Side-chain swaps in a minibinder against sigma-70

The target is the RNA polymerase subunit sigma-70 from Alphaproteobacteria, or possibly one domain of it. The site is mostly helical, with a short loop, and mixes hydrophobic side chains with charged ones. Nothing here is measured: structures and outcomes alike come from computational prediction.

Target sequence: MTDETLRHQLIELIPRLRRFARVLTGNMSDADDVVQATLEKAMRNVDQWQNGTRLDSWVFAIARNAWIDDRRLARNRTQHDDITEMLDIAGDDGQAEVERRSTQRAVRAAVDQLPEEQRLVVGIVLLEGYSYREASEMLDIPIGTVMSRLSRAKAALAALLGPQGAAA

Starting binder, 70 residues: MASIDELEDDMRMRFRRSGPRLSADQLLRQVRRKYPDASEEDIEAAGRAFEAGNRITEALRAYYFGDEDQ

Modelled complex:
Amino acid sequence: MTDETLRHQLIELIPRLRRFARVLTGNMSDADDVVQATLEKAMRNVDQWQNGTRLDSWVFAIARNAWIDDRRLARNRTQHDDITEMLDIAGDDGQAEVERRSTQRAVRAAVDQLPEEQRLVVGIVLLEGYSYREASEMLDIPIGTVMSRLSRAKAALAALLGPQGAAA
Amino acid sequence: MASIDELEDDMRMRFRRSGPRLSADQLLRQVRRKYPDASEEDIEAAGRAFEAGNRITEALRAYYFGDEDQ
């Protein structure tokens, strides 16, 4: 594969990769860092990608590893600090803006409350649409573990996001 | 014999591949055909799990895909 062809395919993946990174990191700035690190690693390690395998699956595995490496730094706490800092910025922008920010914070907070391993399966399975078997291979965990983590994540998300606060 | 999780994964993948072209009845017929030994209790449980998961998926995708696709 030529560098130009790989670069084109990676550019087409950027929106998907950014969405996945947002699930993992909880904010756009850290997500962009993961995306950048992923693209750099993919270009540097293209010889390790085996022809006949899906490029997107390989790139998402790189993103997982880049995030795990980065998570051991204190950067993951910034999304909570961002919420506090946004209070100074929010001003009185109108009720539609306030409601939109409240909805965004609710989704972000719900995903951020998930354990790391649950966020990974949510991103791979629910957001990106891979099968349980594909997720098992990409994450290098047993398929039963994918299923149990996803089941717990869905229960937690339902409780936190629920229709009108879990209108039981 | 397929577990409830395997049935639900199959339902989810069929829904993703065909989306609005599949009615719920068509989806269930396809799953029953592939898993003739699955009990109706398991099919119903998998269907409920699929529907609940799909609602969560739609909420997440509405947030994360928001302004990107149109």
């Amino acid at each position: 594969m030529t560098d130009e062809t790989l670069r084109h395919q990676l550019i087409e993946l950027i929106p998907r990769l950014r969405r996945f990174a947002r699930v993992l990191t909880g904010n756009m700035s850290d997500a962009d860092d993961v995306v950048q690190a992923t693209l750099e690693k993919a270009m540097r390690n293209v010889d390790q990608w085996q022809n006949g395998t899906r490029l997107d699956s390989w790139v998402f595995a790189i993103a997982r590893n880049a995030w795990i490496d980065d998570r051991r730094l204190a950067r993951n706490r910034t999304q909570h600090d961002d919420i506090t800092e946004m209070l100074d910025i929010a001003g009185d922008d109108g009720q539609a803006e306030v409601e939109r920010r409240s909805t965004q914070r609710a989704v972000r907070a719900a995903v951020d409350q998930l354990p790391e391993e649950q966020r990974l399966v949510v991103g791979i399975v629910l957001l990106e649409g891979y099968s349980y078997r594909e997720a098992s291979e990409m994450l290098d965990i047993p398929i039963g573990t994918v299923m149990s983590r996803l089941s717990r994540a869905k229960a937690a998300l339902a409780a936190l996001l629920g229709p009108q606060g879990a209108a039981a | 014999m397929a577990s409830i999780d395997e049935l639900e994964d199959d339902m989810r993948m069929r829904f993703r591949r065909s989306g609005p072209r599949l009615s719920a009845d068509q989806l269930l017929r396809q799953v029953r055909r592939k898993y003739p030994d699955a009990s109706e209790e398991d099919i119903e449980a998998a269907g409920r799990a699929f529907e609940a998961g799909n609602r969560i998926t739609e909420a997440l995708r509405a947030y994360y895909f928001g302004d990107e696709d149109q």

The binder's first helix lies along target residues Val125 to Tyr132, which include the loop. Its third helix covers target Leu126 and Leu127 and reaches Arg19. Each round alters the incumbent, the best design so far, and swaps always refer to binder positions.

Round 1 combines R12N, R16I and Y64R, and is predicted to destabilize the complex severely. In the incumbent, binder Arg12 and Arg16 hydrogen-bond to the target backbone, while Tyr64 rests against target Arg22, Val23 and Leu127. The variant cannot be placed reliably, so its contacts are unknown, and it is dropped.

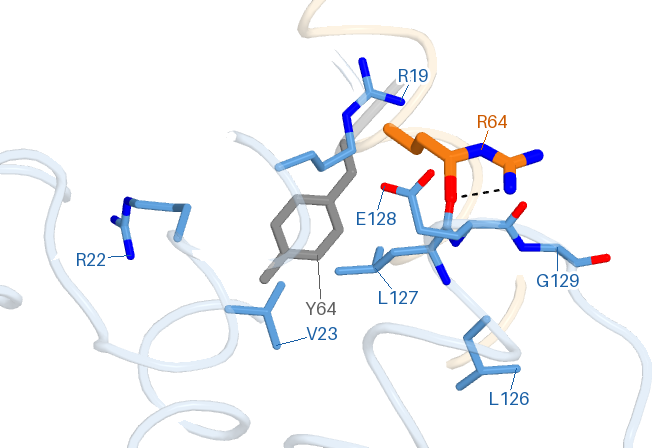
Y64R near target Arg19, Arg22, Val23 and Leu127, with the old side chain gray, the new one orange and target residues blue. Throughout, dashed lines are the polar contacts of just the one model drawn; the text goes by what most predictions agree on, which may be fewer bonds.

Round 2 tries R61Y, which is expected to leave affinity about unchanged. The tyrosine keeps the arginine's hydrogen bond to the backbone of target Leu127 and also leans on that residue. The added contact brings no evident gain, and the incumbent stays.

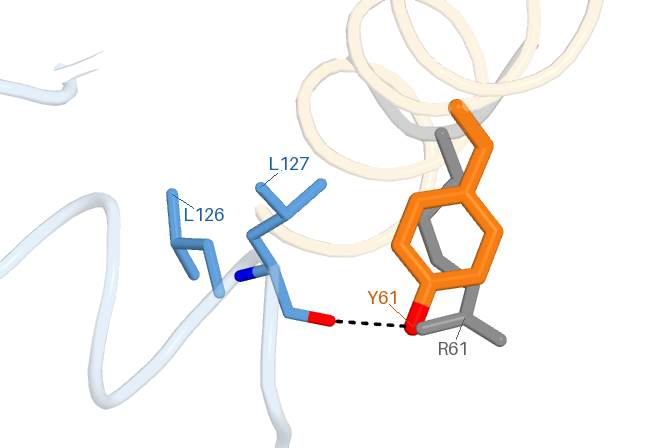
R61Y beside target Leu126 and Leu127.

In round 3, R12V, Y64P and F65Q are expected to reduce affinity greatly. All three positions lose their hold on the target, and the binder shifts. Valine cannot supply arginine's side-chain hydrogen bonds, and proline may distort the third helix, but their effects cannot be separated.

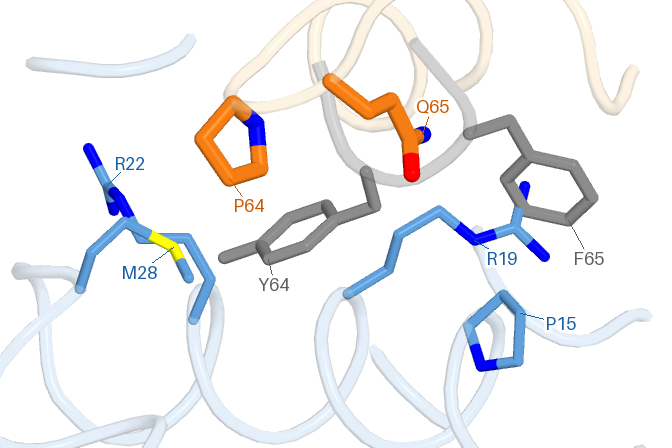
Y64P and F65Q near target Arg19 and Arg22, with the old binder laid onto the new pose.

Round 4 brings M13R, I56L and F65Q, a set predicted to destabilize the complex. Binder positions 13 and 56 keep their partners, but Gln65 only grazes target Arg19, whereas phenylalanine lay against both Arg19 and Leu127. Binder Tyr64 also leaves target Leu127, and binder Arg16 now sits near target Arg54, possibly adding repulsion.

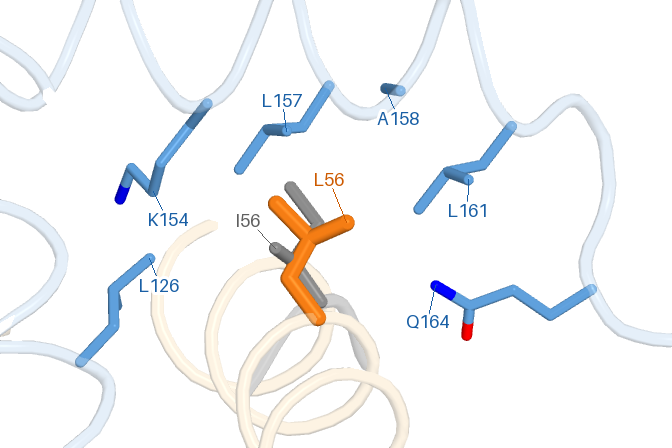
I56L near target Lys154 and Leu157.

Round 5 makes the swap F65E, which is expected to enhance affinity. Near the end of the third helix, glutamate stays against target Arg19 and forms a salt bridge with it. That charge pairing apparently outweighs the loss of contact between target Leu127 and binder positions 64 and 65. This design becomes the incumbent.

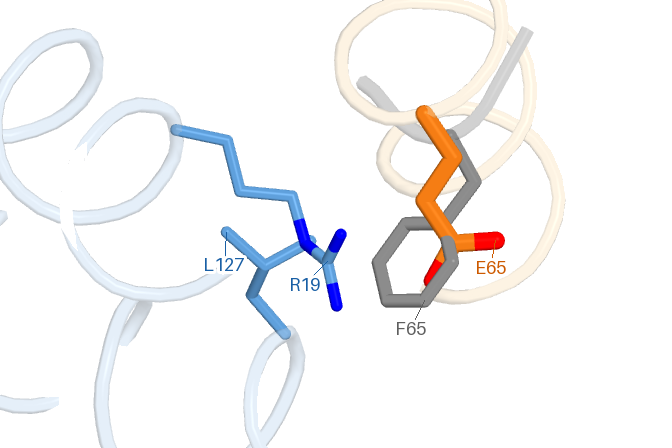
F65E with target Arg19 and Leu127.

With D9G, R12P and A59L, round 6 is predicted to destabilize the complex greatly. Binder Asp9 and Arg12 had hydrogen-bonded to the target backbone around the loop, while Ala59 only brushed the target. No trustworthy arrangement emerges for the variant. Glycine and proline both tend to weaken helices, so the first helix may lose shape as well as bonds.

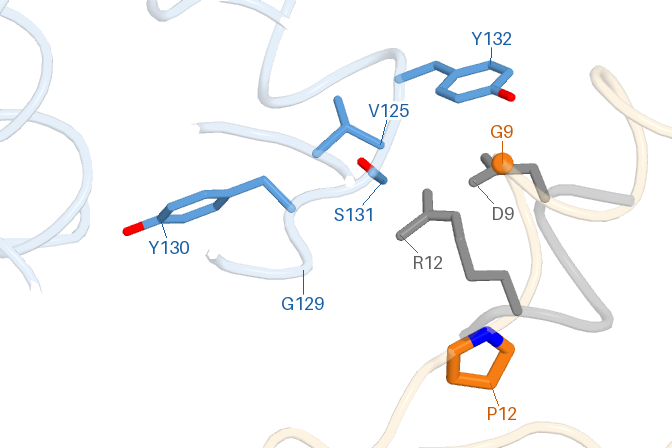
D9G and R12P near target Val125, Tyr130, Ser131 and Tyr132.

Round 7 introduces E8L, D9Y and G53W, which are expected to reduce affinity sharply. The swaps remove binder Glu8, which forms a salt bridge with target Lys154 and, like binder Asp9, hydrogen-bonds to target Tyr132. Tryptophan might also crowd the space by target Lys154, although the variant's placement is too uncertain to tell.

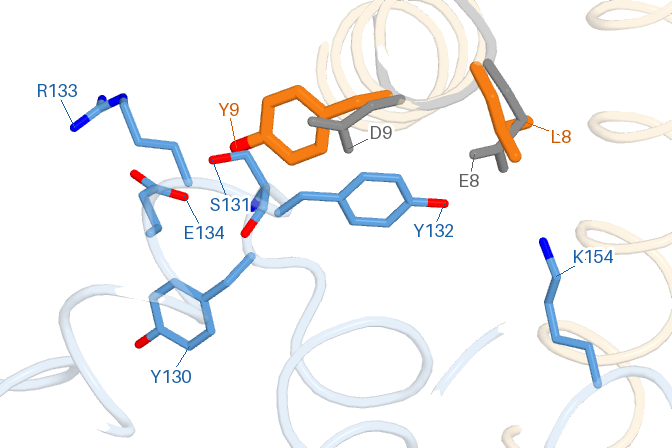
D9Y and E8L near target Tyr132 and Lys154, with the variant laid onto the earlier design's pose.

For D69A, in round 8, little change in affinity is predicted. Neither residue at this end of the third helix steadily touches the target. New contacts elsewhere, including a hydrogen bond from binder Arg16 to the backbone of target Glu128, make no clear difference, and the swap is not kept.

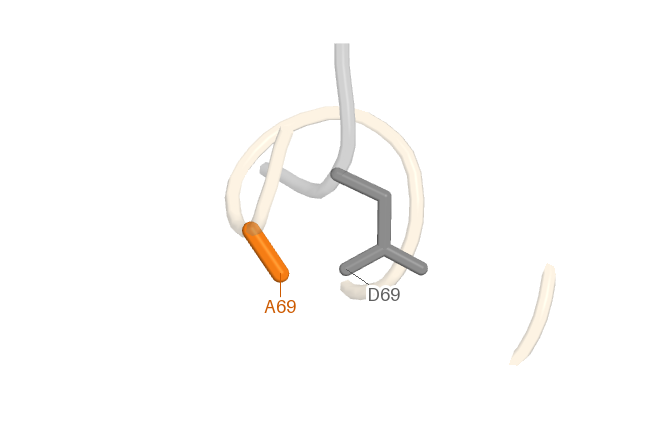
D69A, with no target residue near enough to draw.

Round 9 joins D5P, R61Y and Y63A, and is predicted to stabilize the complex. Binder Pro5 touches target Met147, as aspartate did. Binder Arg61 had been close to the like-charged target Arg19; Tyr61 instead lies against it and Leu127, hydrogen-bonding to the latter's backbone. Binder Ala63 still meets target Gln104 and Val107, and its backbone now bonds to Arg108. Binder Leu60 also gains target Val122, and binder Tyr64 gains target Arg108.

Less repulsion and a closer fit are plausible reasons, but no swap can take sole credit, and R61Y alone was neutral in the starting design. All three join F65E in the new incumbent.

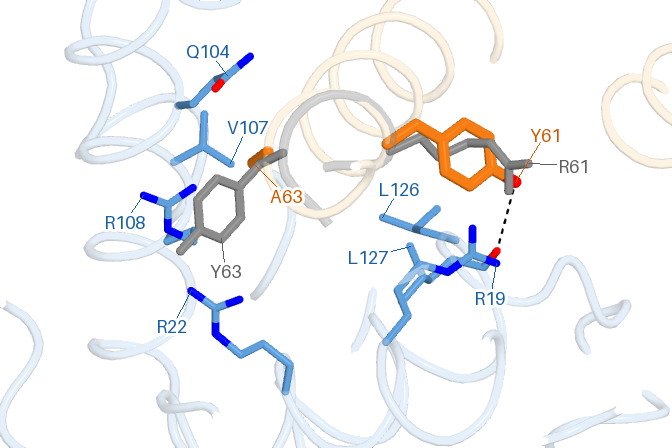
Y63A and R61Y among target Arg19, Gln104, Val107, Arg108 and Leu127.

Round 10 tests G53L, with essentially no effect on predicted stability. Glycine scarcely reached target Lys154, whereas leucine settles against both Lys154 and Leu126. The third helix seems to have room here without profiting from filling it, so glycine stays.

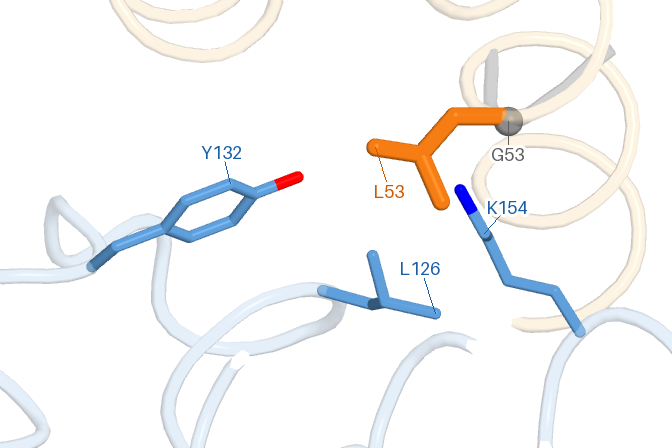
G53L near target Leu126, Tyr132 and Lys154.

The swaps of round 11, M13R, R16H and T57M, are expected to reduce affinity. Binder Arg13 still meets target Ser131, binder His16 adds target Glu128 to the contact with Gly129, and binder Met57 rests more fully on target Leu126. These contacts do not explain the decline.

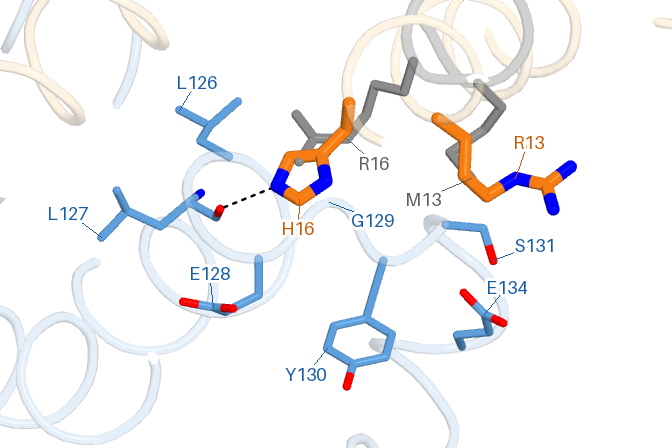
R16H and M13R beside target Glu128, Gly129 and Ser131.

In round 12, E51R is predicted to leave the complex about as stable as before. This third-helix position has no lasting target contact with either charge, which probably explains the indifference. The incumbent stands.

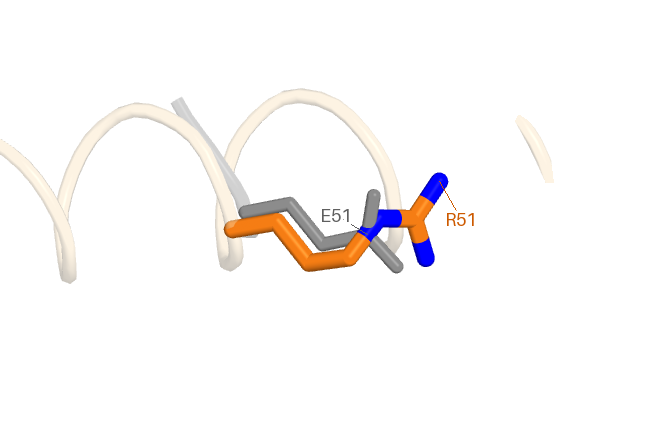
E51R, with no target residue within drawing range.

Round 13 applies M13K, R16H and Y64E, together predicted to destabilize the complex. Binder Tyr64 had spanned target Arg19, Arg22, Val23 and Arg108, but glutamate retains only Arg19. The binder shifts, its Lys13 only skims the loop, and its Leu60 loses target Val122 and Leu126. An acid may be a poor substitute for a broad ring even among arginines, though the other swaps could contribute.

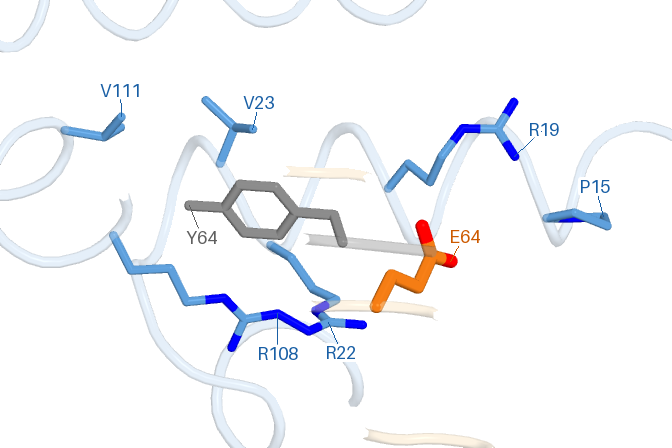
Y64E among target Arg19, Arg22, Val23 and Arg108.

Round 14, with D9E, M13Q and A63G, is expected to reduce affinity. Binder Glu9 preserves aspartate's contacts, and Gln13 trades contact with target Ser131 for a bond to the backbone of target Gly129. Binder Gly63 gives up target Gln104 and Val107, while binder Arg12 loses its bonds to the target backbone. A new salt bridge from binder Asp67 to target Arg108 seemingly fails to compensate.

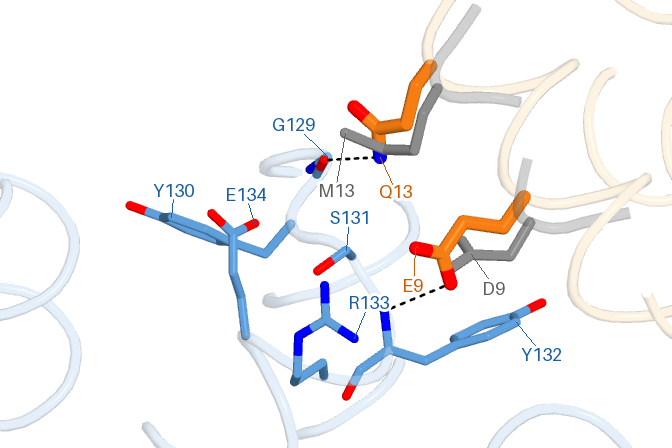
D9E and M13Q near target Gly129, Ser131 and Tyr132.

Round 15 pairs M1P with D9E and M13Q, and is predicted to destabilize the complex. Binder position 1 has no steady target contact and Glu9 keeps its partners, but Gln13 hardly reaches the loop. The decline recurs with binder Ala63 intact, which casts suspicion on the shared swaps without separating them.

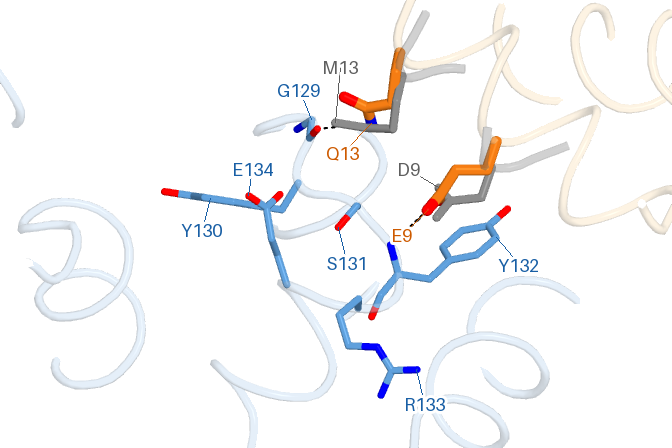
D9E and M13Q alongside target Gly129, Tyr130, Ser131 and Tyr132.

R55T, in round 16, is expected to make little difference to affinity. Neither side chain engages the target consistently from this third-helix position, and arginine is retained.

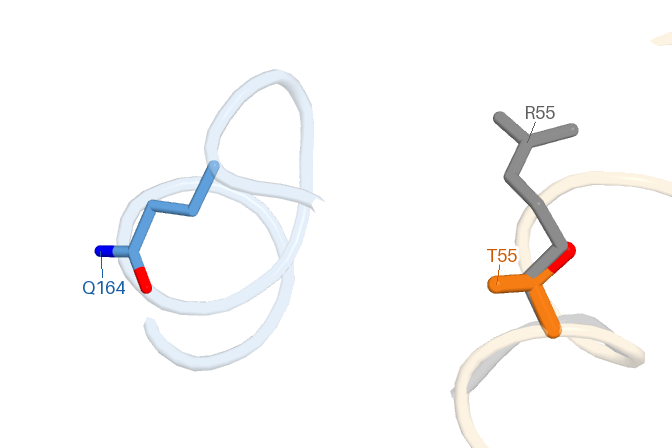
R55T with target Gln164.

Round 17 tries G66I, and predicted stability stays about level. Isoleucine reaches target Arg19 and Leu127, which glycine did not, but binder Tyr61 loses its contact with target Arg19. Gain and loss may cancel, and the swap is not adopted.

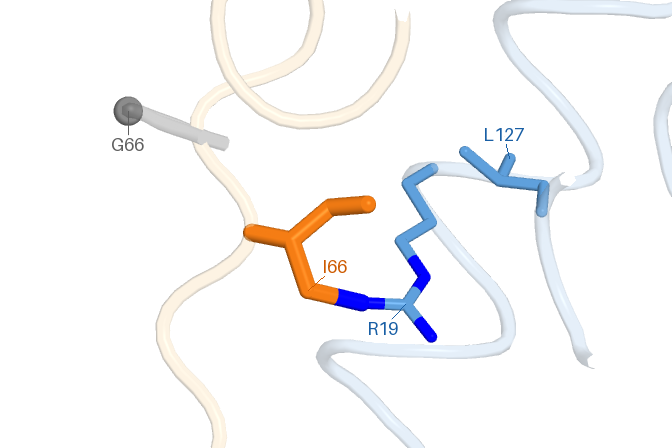
G66I near target Arg19 and Leu127, with the old binder laid onto the new pose.

The best design is therefore the incumbent from round 9, carrying D5P, R61Y, Y63A and F65E. Together these are expected to enhance affinity greatly over the start, and the interface is predicted with confidence.

Final binder: MASIPELEDDMRMRFRRSGPRLSADQLLRQVRRKYPDASEEDIEAAGRAFEAGNRITEALYAAYEGDEDQ

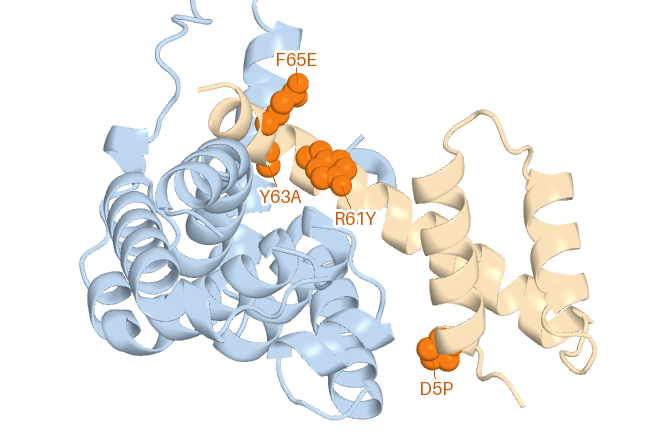
The whole final complex, with the target pale blue, the binder pale orange and side chains that differ from the start as orange spheres.

On the binder's first helix, the predictions favor polar side chains that grip the loop region: Glu8 for target Tyr132 and Lys154, Asp9 for the backbone of target Tyr132, and Arg12 for the backbone of target Val125 and Tyr130. Binder Met13 and Arg16 also seem worth keeping. Every variant replacing any of these fares worse, though always with other swaps present.

On the third helix, they favor hydrophobic Ile56 against target Lys154 and Leu157, and Leu60 against target Val122 and Leu126. Binder tyrosines at 61 and 64 suit the surface around target Arg19, with a small alanine at 63. Glutamate at binder position 65 is the only gain shown in isolation, although its salt bridge is not among the final design's steady contacts.

The predictions argue against glycine or proline in place of the main helical contact residues, with binder Pro5 near the helix start an exception, and against giving up the ring at 64. Extra bulk at binder positions 53 or 66, and charge changes at 51, 55 or 69, offer no clear predicted benefit.